An arginine on one of the target's helices stood out at this site, facing a run of acidic residues on the binder. The target was an HTH domain-containing protein from Chitinophagaceae, possibly a single domain of it, and the binder was an antibody Fv. Nothing was measured: structures and binding outcomes alike were computed.

Target: MTTDIFDRIKRIDRLIQTKGTGTAGELAEKLCISRAQTYEYLNLMKDFGAPIKYCKYRQSYYYEEEGSFITSFINKRVLAERI

Starting design: VH: QVQLTESGPGLVAPSQSLSITCTVSGFEDDDDLNHWVRQPPGKGLEWLVVIDDDDETDYNSALKSRLSISKDNSKSQVFLKMNSLQTDDTAMYYCARLGSRYYWGQGTTLTVSS VL: DIELTQSPATLSVTPGDSVSLSCRASQSPHVILHWYQQKSHESPRLLIKYFFIAPSGIPSRFSGSGSGTDFTLSINSVETEDFGMYFCQQSSDDPYTFGGGTKLEIK

Co-folded model of the target and the binder:
């Protein structure tokens, strides 16, 4: 369902912002989805421009540049970027 | 910019073991995953195994008892091993690096015949 | 296992025709459904990812759509270079699976 994808992206976004994802496998457990799905969501977020990196020492994904992935671009974030 | 090249034995007798090497060249994204996929002649694609940069693996459960995957990061190589080969293991074997980008090797043919 | 059923098995068309290829999943792949093209003696080529996103370099005549368990690849005005096999693929759950393929051939 389309709404499920946005909810999952939003939760991943929060975990990346707080550097609380863990490894891909640990993130999958937190989301109650497969490890395969987790990689696919991370790559989808990168396709939309999220600067996701992985830190082996912290064992977490993080944003290379401070920011937020706003699924509600519906929420006007893209319009603000054009100003 | 990423290129993958498979190399393997070509012809193997039944009950023997297979070892195929995938050499990955060029720049890569750390979140891309290394896959092995096979295609029997005239048939569709069958996923075999995946390994991530943390060496976590997922195997096709139907084949898991006969498969192993490993890497040598210093040589940018990924290895597929398969035991107890039978004639129905005859296929084109592809390695692929998939994720943010989608790179496939040219494949290497394995024929299992006496 | 998520089974992917592709139809039709073979589609015979004349260049310039527009076509739709169907992929039905036995359970929802949660949008993690991709389309590949494979020409004779070549490796698979990604055409569409996440059921609707065309990667850079894919001709605009290719498009994907779908929801739930029903997915469609559309080719507007088929060109001679488009003949070959088309596979859908899911990586929503283990094992990753491919559909059986649709062969697009010249009439």
């Amino acid at each position: 369902m389309t709404t499920d994808i946005f909810d999952r992206i939003k939760r991943i976004d929060r975990l990346i912002q707080t550097k609380g994802t863990g490894t891909a496998g640990e993130l999958a457990e937190k989301l109650c989805i497969s490890r395969a799905q987790t990689y696919e969501y991370l790559n989808l977020m990168k396709d939309f421009g999220a600067p996701i990196k992985y830190c082996k020492y912290r064992q977490s994904y993080y944003y290379e540049e401070e920011g937020s992935f706003i699924t509600s671009f519906i929420n006007k974030r893209v319009l603000a970027e054009r100003i | 910019q990423v290129q993958l090249t498979e190399s393997g034995p070509g012809l193997v007798a039944p009950s023997q073991s297979l070892s195929i090497t995938c050499t990955v060249s060029g720049f890569e994204d750390d979140d891309d995953l290394n896959h092995w996929v096979r295609q029997p002649p005239g048939k569709g694609l069958e996923w075999l195994v995946v390994i991530d940069d943390d060496d976590e693996t997922d195997y096709n459960s139907a084949l898991k008892s006969r498969l192993s995957i490993s890497k040598d990061n210093s040589k940018s190589q990924v290895f597929l091993k398969m035991n107890s080969l039978q004639t129905d293991d005859t296929a084109m074997y592809y390695c692929a690096r998939l994720g943010s980008r989608y790179y496939w090797g040219q494949g290497t043919t394995l024929t299992v015949s006496s | 296992d998520i089974e992917l059923t592709q139809s039709p098995a073979t589609l015979s068309v004349t260049p310039g025709d527009s076509v739709s290829l169907s992929c039905r999943a036995s359970q929802s792949p949660h949008v993690i459904l991709h389309w590949y093209q494979q020409k004779s003696h070549e490796s698979p080529r990604l055409l569409i990812k996440y059921f609707f996103i065309a990667p850079s370099g894919i001709p605009s005549r290719f498009s994907g759509s779908g929801s739930g368990t029903d997915f469609t690849l559309s080719i507007n005005s088929v060109e001679t270079e488009d003949f070959g096999m088309y596979f859908c693929q899911q990586s929503s759950d283990d094992p990753y699976t491919f559909g059986g393929g649709t062969k697009l051939e010249i009439k």

Numbering ran sequentially along each chain; binder residues carry VH or VL, and all others are the target's. The arginine, Arg35, began in salt bridges with VH Asp52 and VH Asp58. VH Leu33 rested on Tyr39, and acidic CDR-H1 residues paired with Lys46. The VL loops gathered around Glu40, which hydrogen-bonded to VL His34, VL Tyr50 and VL Ser91.

VL F51Y against the baseline, at this point the starting design, was a predicted tie. Neither ring made steady contact with the target from this CDR-L2 position, so the added hydroxyl apparently had nothing to engage. The edit was not kept.

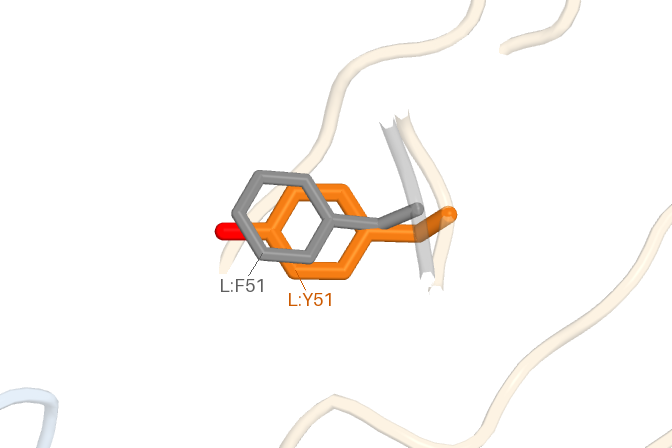
VL F51Y, with no target residue near enough to draw; close-ups show old side chains in gray, new ones in orange and target residues in blue. These views use one predicted model apiece and draw its polar contacts as dashes; the text goes by what most predictions agree on, which may be fewer bonds.

VH D58V with VL D93G probably weakened binding, according to the prediction, and both were dropped. VH Asp58 in CDR-H2 had paired with Arg35, while VL Asp93 in CDR-L3 had only grazed Ser34. The mutant could not be placed reliably on the target. Losing the salt bridge was a plausible cause, but glycine could also have loosened CDR-L3.

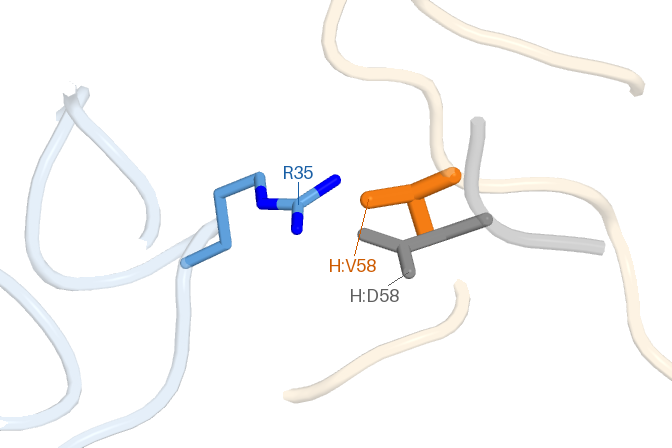
VH D58V beside target Arg35.

With VH L33Y and VH D52N, the binder's predicted hold was about unchanged. Both new residues lay against Tyr39, but the neutral VH Asn52 lacked the aspartate's salt bridge to Arg35 and hydrogen bond to Tyr39. The binder shifted, separating VH Asp31 from Lys46 while bringing VH Asp54 onto Tyr54 and VH Ser100 onto Lys46. Gains may have offset losses, and neither edit was retained.

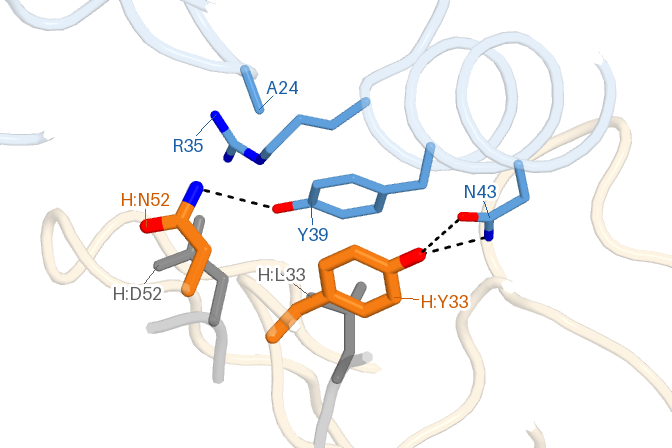
VH L33Y and VH D52N with target Ala24, Arg35, Tyr39 and Asn43.

In models of the complex, the VL I32K mutant bound less favorably than the baseline and was discarded. The CDR-L1 isoleucine had nestled against Gln37, Glu40 and Tyr41; with lysine, no dependable binding arrangement emerged. Although a positive charge near Glu40 looked attractive, this spot seemed to need nonpolar packing more.

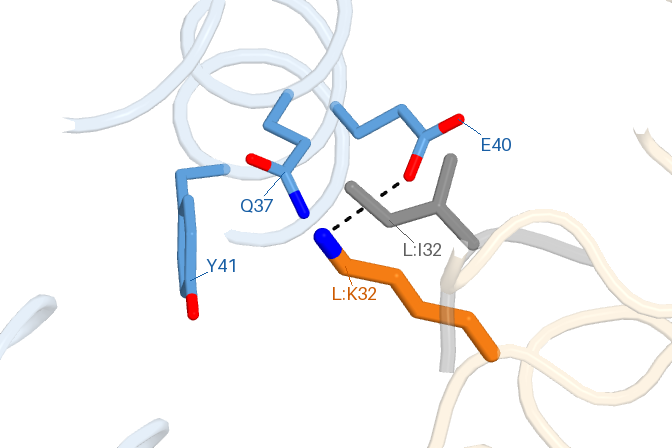
VL I32K with target Gln37, Glu40 and Tyr41.

VH D53I was predicted to make a better binder, and it entered the baseline. The CDR-H2 aspartate had had no lasting partner, whereas isoleucine packed against Tyr54, on a target strand, and formed a backbone hydrogen bond with Lys56. Neighboring VH Asp54 also gained packing and a hydrogen bond with Tyr54. A hydrophobic side chain on that ring probably settled the loop, outweighing small losses at Lys46 and Arg35.

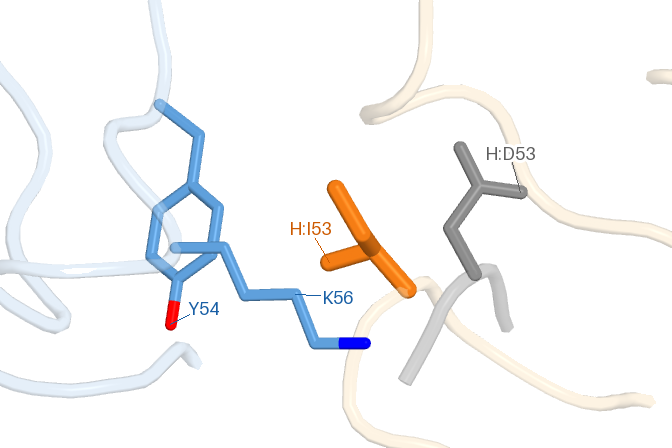
VH D53I with target Tyr54 and Lys56.

With VH I53T, the complex was expected to form less readily, so isoleucine stayed. Threonine only brushed Lys56, the Tyr54 packing and backbone hydrogen bond disappeared, and the binder moved. Since threonine is also branched at its beta carbon, isoleucine's larger nonpolar surface seemed to be what mattered.

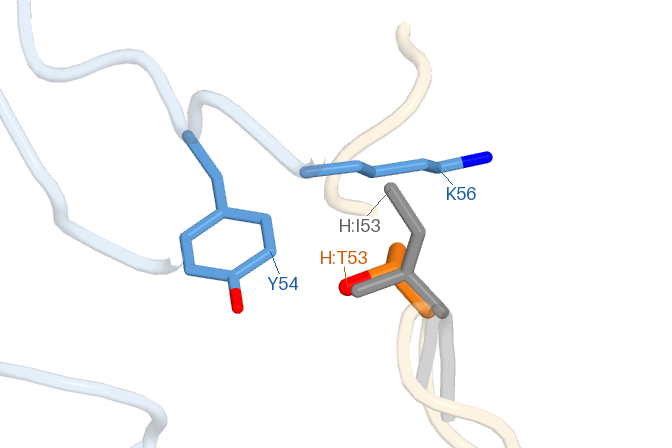
VH I53T with target Tyr54 and Lys56.

VL V31Q against the baseline came out even in the prediction and was not adopted. The CDR-L1 valine had just skimmed Ile5, and the longer glutamine reached Met1 instead. One peripheral contact near the target's N-terminus appeared as good as another.

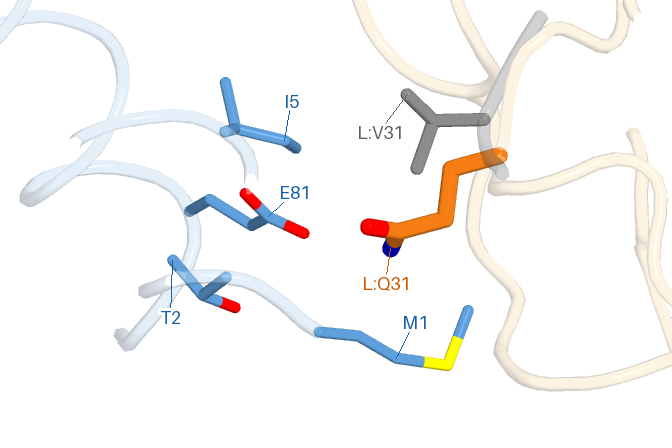
VL V31Q with target Met1, Thr2, Ile5 and Glu81.

VL S91L likely loosened binding, by the model's estimate, and was rejected. The CDR-L3 serine had both touched Glu40 and hydrogen-bonded to it; leucine only touched it. Putting hydrocarbon against a carboxylate in place of a hydrogen-bond donor was the likely cost.

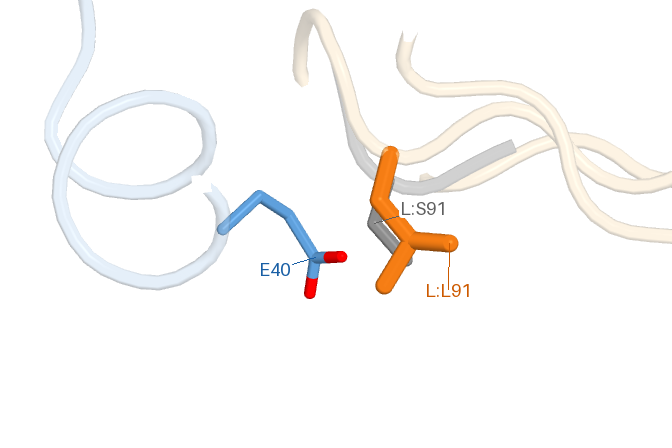
VL S91L beside target Glu40.

In the mutant combining VH D31R and VL S92R, the computed hold was weaker, and neither edit survived. VH Asp31 in CDR-H1 had formed a salt bridge with Lys46, and VL Ser92 in CDR-L3 had hydrogen-bonded to Ser34 and Gln37. The mutant's position on the target was too uncertain to read contacts from. Repulsion from Lys46 or crowding near Gln37 could have been responsible.

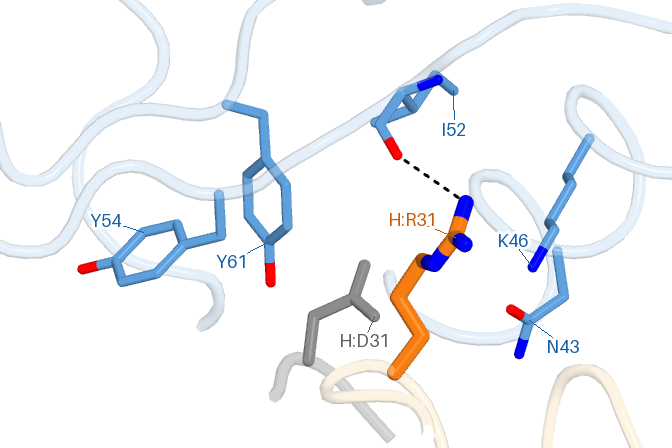
VH D31R with target Asn43, Lys46, Ile52, Tyr54 and Tyr61.

In the modelled complex, VH L33V bound about as favorably as the baseline, which kept leucine. The smaller valine still rested against Tyr39, suggesting that this CDR-H1 contact was not fussy about side-chain size.

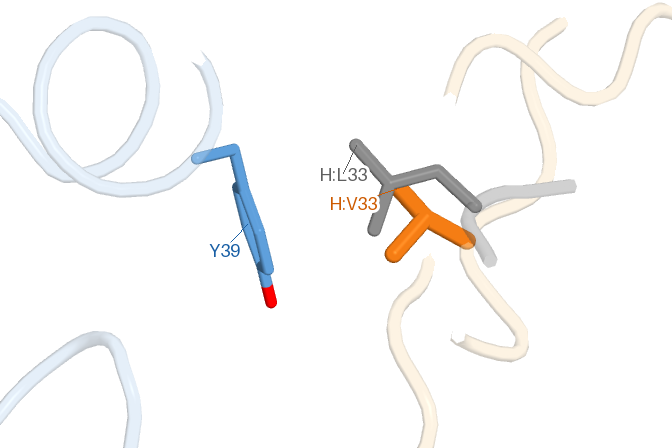
VH L33V beside target Tyr39.

VL Y50H with VL Y96F was predicted to leave the binder much as it was, and the pair was set aside. In CDR-L2, histidine preserved the tyrosine's side-chain hydrogen bond to Glu40 and its contact with Leu44, though not its packing on Glu40 or its bond to that residue's backbone. In CDR-L3, phenylalanine covered Ala36 as tyrosine had. Both replacements seemed to retain enough of the original chemistry.

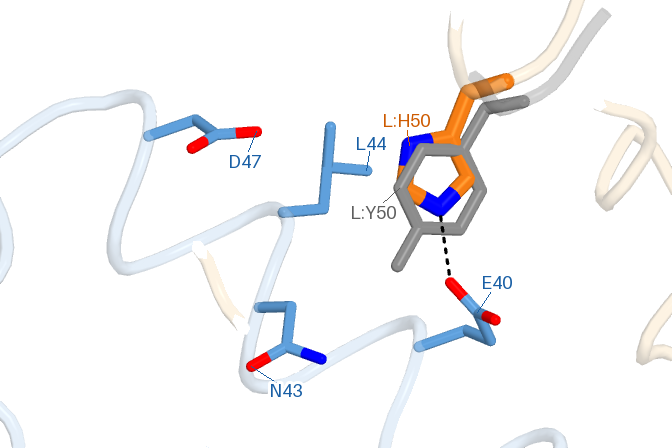
VL Y50H with target Glu40, Asn43, Leu44 and Asp47.

With VL S92Y and VL Y96Q, the complex was expected to form more readily, and both joined the baseline. VL Tyr92 packed against Gln37 and kept a backbone hydrogen bond to it, giving up the serine's other bonds to Gln37 and Ser34. VL Gln96 lost the contact with Ala36, and VL His34 its bond to Glu40, while CDR-H2 gained packing on Lys56 and Arg35. The new ring on Gln37 was a reasonable explanation, but neither edit was tested alone.

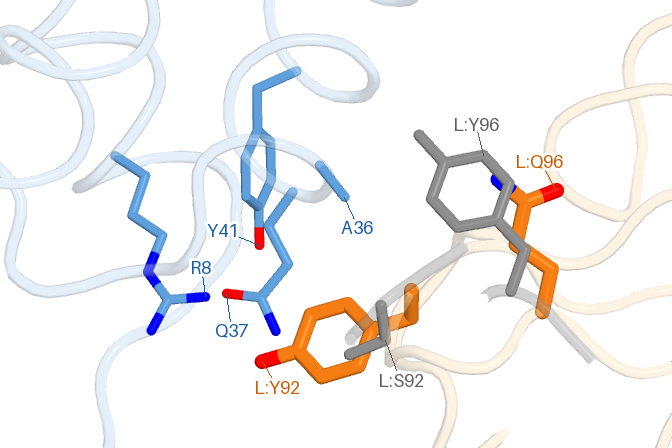
VL S92Y and VL Y96Q with target Arg8, Ala36, Gln37 and Tyr41.

VL V31P against the baseline was a computed draw, so valine remained. Proline sat more fully on Ile5 and the bond from VL His34 to Glu40 returned, but packing on Arg35 and Asp47 was lost elsewhere. As with glutamine, this position appeared tolerant.

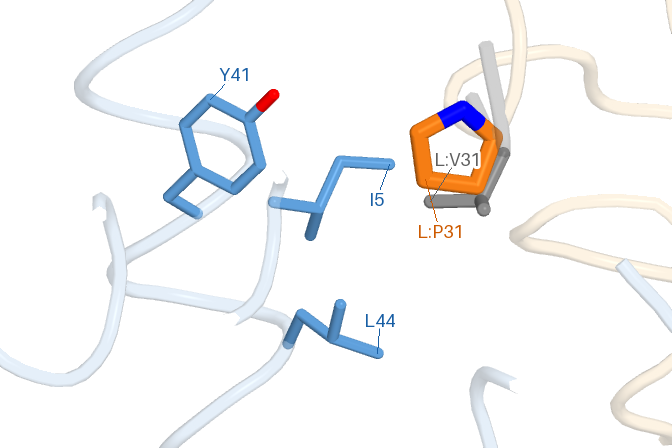
VL V31P with target Ile5, Tyr41 and Leu44.

VH L33E with VL I32F probably tightened binding a great deal, the prediction indicated, and both were carried forward. VH Glu33 kept the leucine's contact with Tyr39 and added a salt bridge to Arg35. VL Ile32 had by then been touching only Glu40, whereas phenylalanine spread across Glu40, Tyr41 and Leu44. VH Ser100 and VL Tyr50 also gained hydrogen bonds to Asp47, though backbone bonds to Arg35 and Glu40 lapsed. Charge pairing and broader nonpolar packing could both have contributed, in unknown shares.

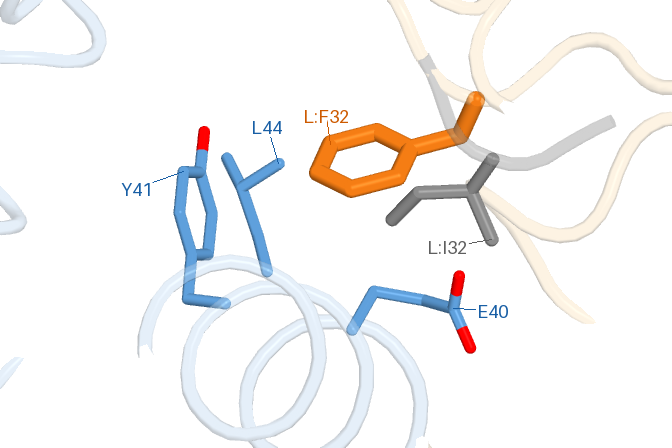
VL I32F with target Glu40, Tyr41 and Leu44.

In the VH E33P mutant, the predicted hold was weaker, and glutamate was retained. Proline still met Tyr39 but could not pair with Arg35, and a new salt bridge from VH Asp32 to Lys46 evidently did not compensate. This supported a role for the glutamate's charge, although proline might also have strained the loop.

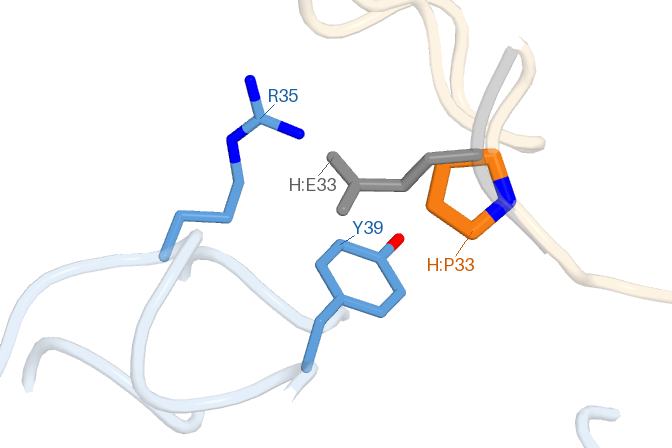
VH E33P with target Arg35 and Tyr39.

In models, the mutant carrying VH E56I and VL V31P bound less favorably than the baseline and was dropped. VH Ile56 lay against Arg35 as the glutamate had, and VL Pro31 against Ile5 as the valine had, but CDR-H2 lost other packing on Arg35 and Lys56. Because the proline had been neutral on an earlier baseline, suspicion fell on removing a negative charge near Arg35, even one that formed no salt bridge.

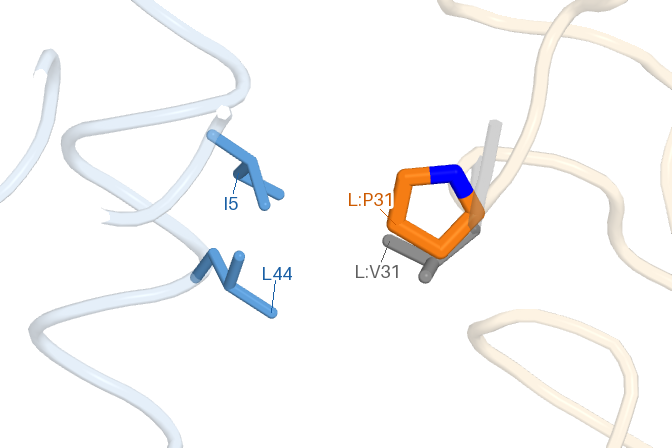
VL V31P with target Ile5 and Leu44.

VL S91D was predicted to make a far poorer binder and was not kept. Aspartate still touched Glu40, but the serine's hydrogen bond gave way to two negative charges at close range, and VH packing on Arg35, Lys46 and Lys56 slipped. Repulsion on top of the missing bond would explain why the penalty exceeded leucine's.

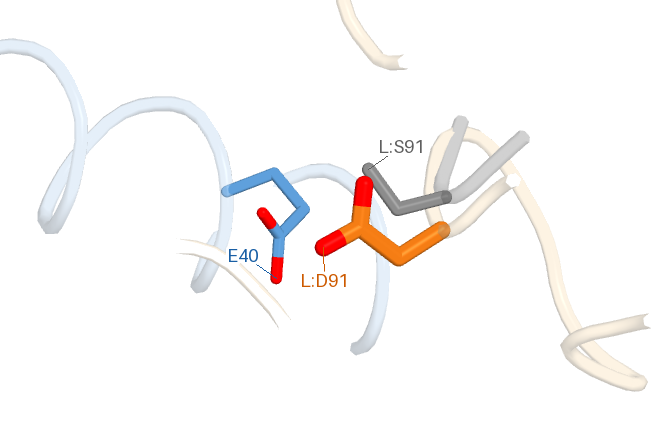
VL S91D beside target Glu40.

The best design overall carried VH L33E, VH D53I, VL I32F, VL S92Y and VL Y96Q. It was predicted to bind far better than the start, with a confidently modelled interface.

Final design: VH: QVQLTESGPGLVAPSQSLSITCTVSGFEDDDDENHWVRQPPGKGLEWLVVIDIDDETDYNSALKSRLSISKDNSKSQVFLKMNSLQTDDTAMYYCARLGSRYYWGQGTTLTVSS VL: DIELTQSPATLSVTPGDSVSLSCRASQSPHVFLHWYQQKSHESPRLLIKYFFIAPSGIPSRFSGSGSGTDFTLSINSVETEDFGMYFCQQSYDDPQTFGGGTKLEIK

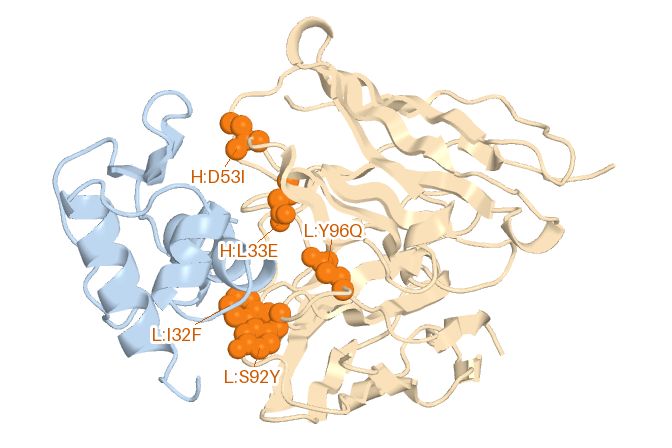
The whole final complex, with the target in pale blue, the binder in pale orange and side chains that differ from the start as orange spheres.

On the VH side, the predictions favored acidic residues around Arg35: VH Glu33, VH Asp52 and VH Asp58 formed its salt bridges, with VH Glu56 alongside and Tyr39 supplying packing. VH Asp31 paired with Lys46. Tyr54 was best met by a sizeable hydrophobic side chain at VH position 53, where isoleucine outdid both aspartate and threonine.

On the VL side, they favored a small, neutral hydrogen-bond donor at position 91 for Glu40. The favored design also had aromatic rings at VL position 32, over Tyr41 and Leu44, and VL position 92, against Gln37, though each arrived with another edit. CDR-L2 reached the target's C-terminal residues in the final model, while VL positions 31 and 51 made little difference in the edits tried.

The predictions argued most strongly against an acid at VL position 91 beside Glu40, and also against leucine there, lysine at VL position 32 and proline at VH position 33. Less certainly, they discouraged stripping negative charge from around Arg35 or turning a positive charge toward Lys46.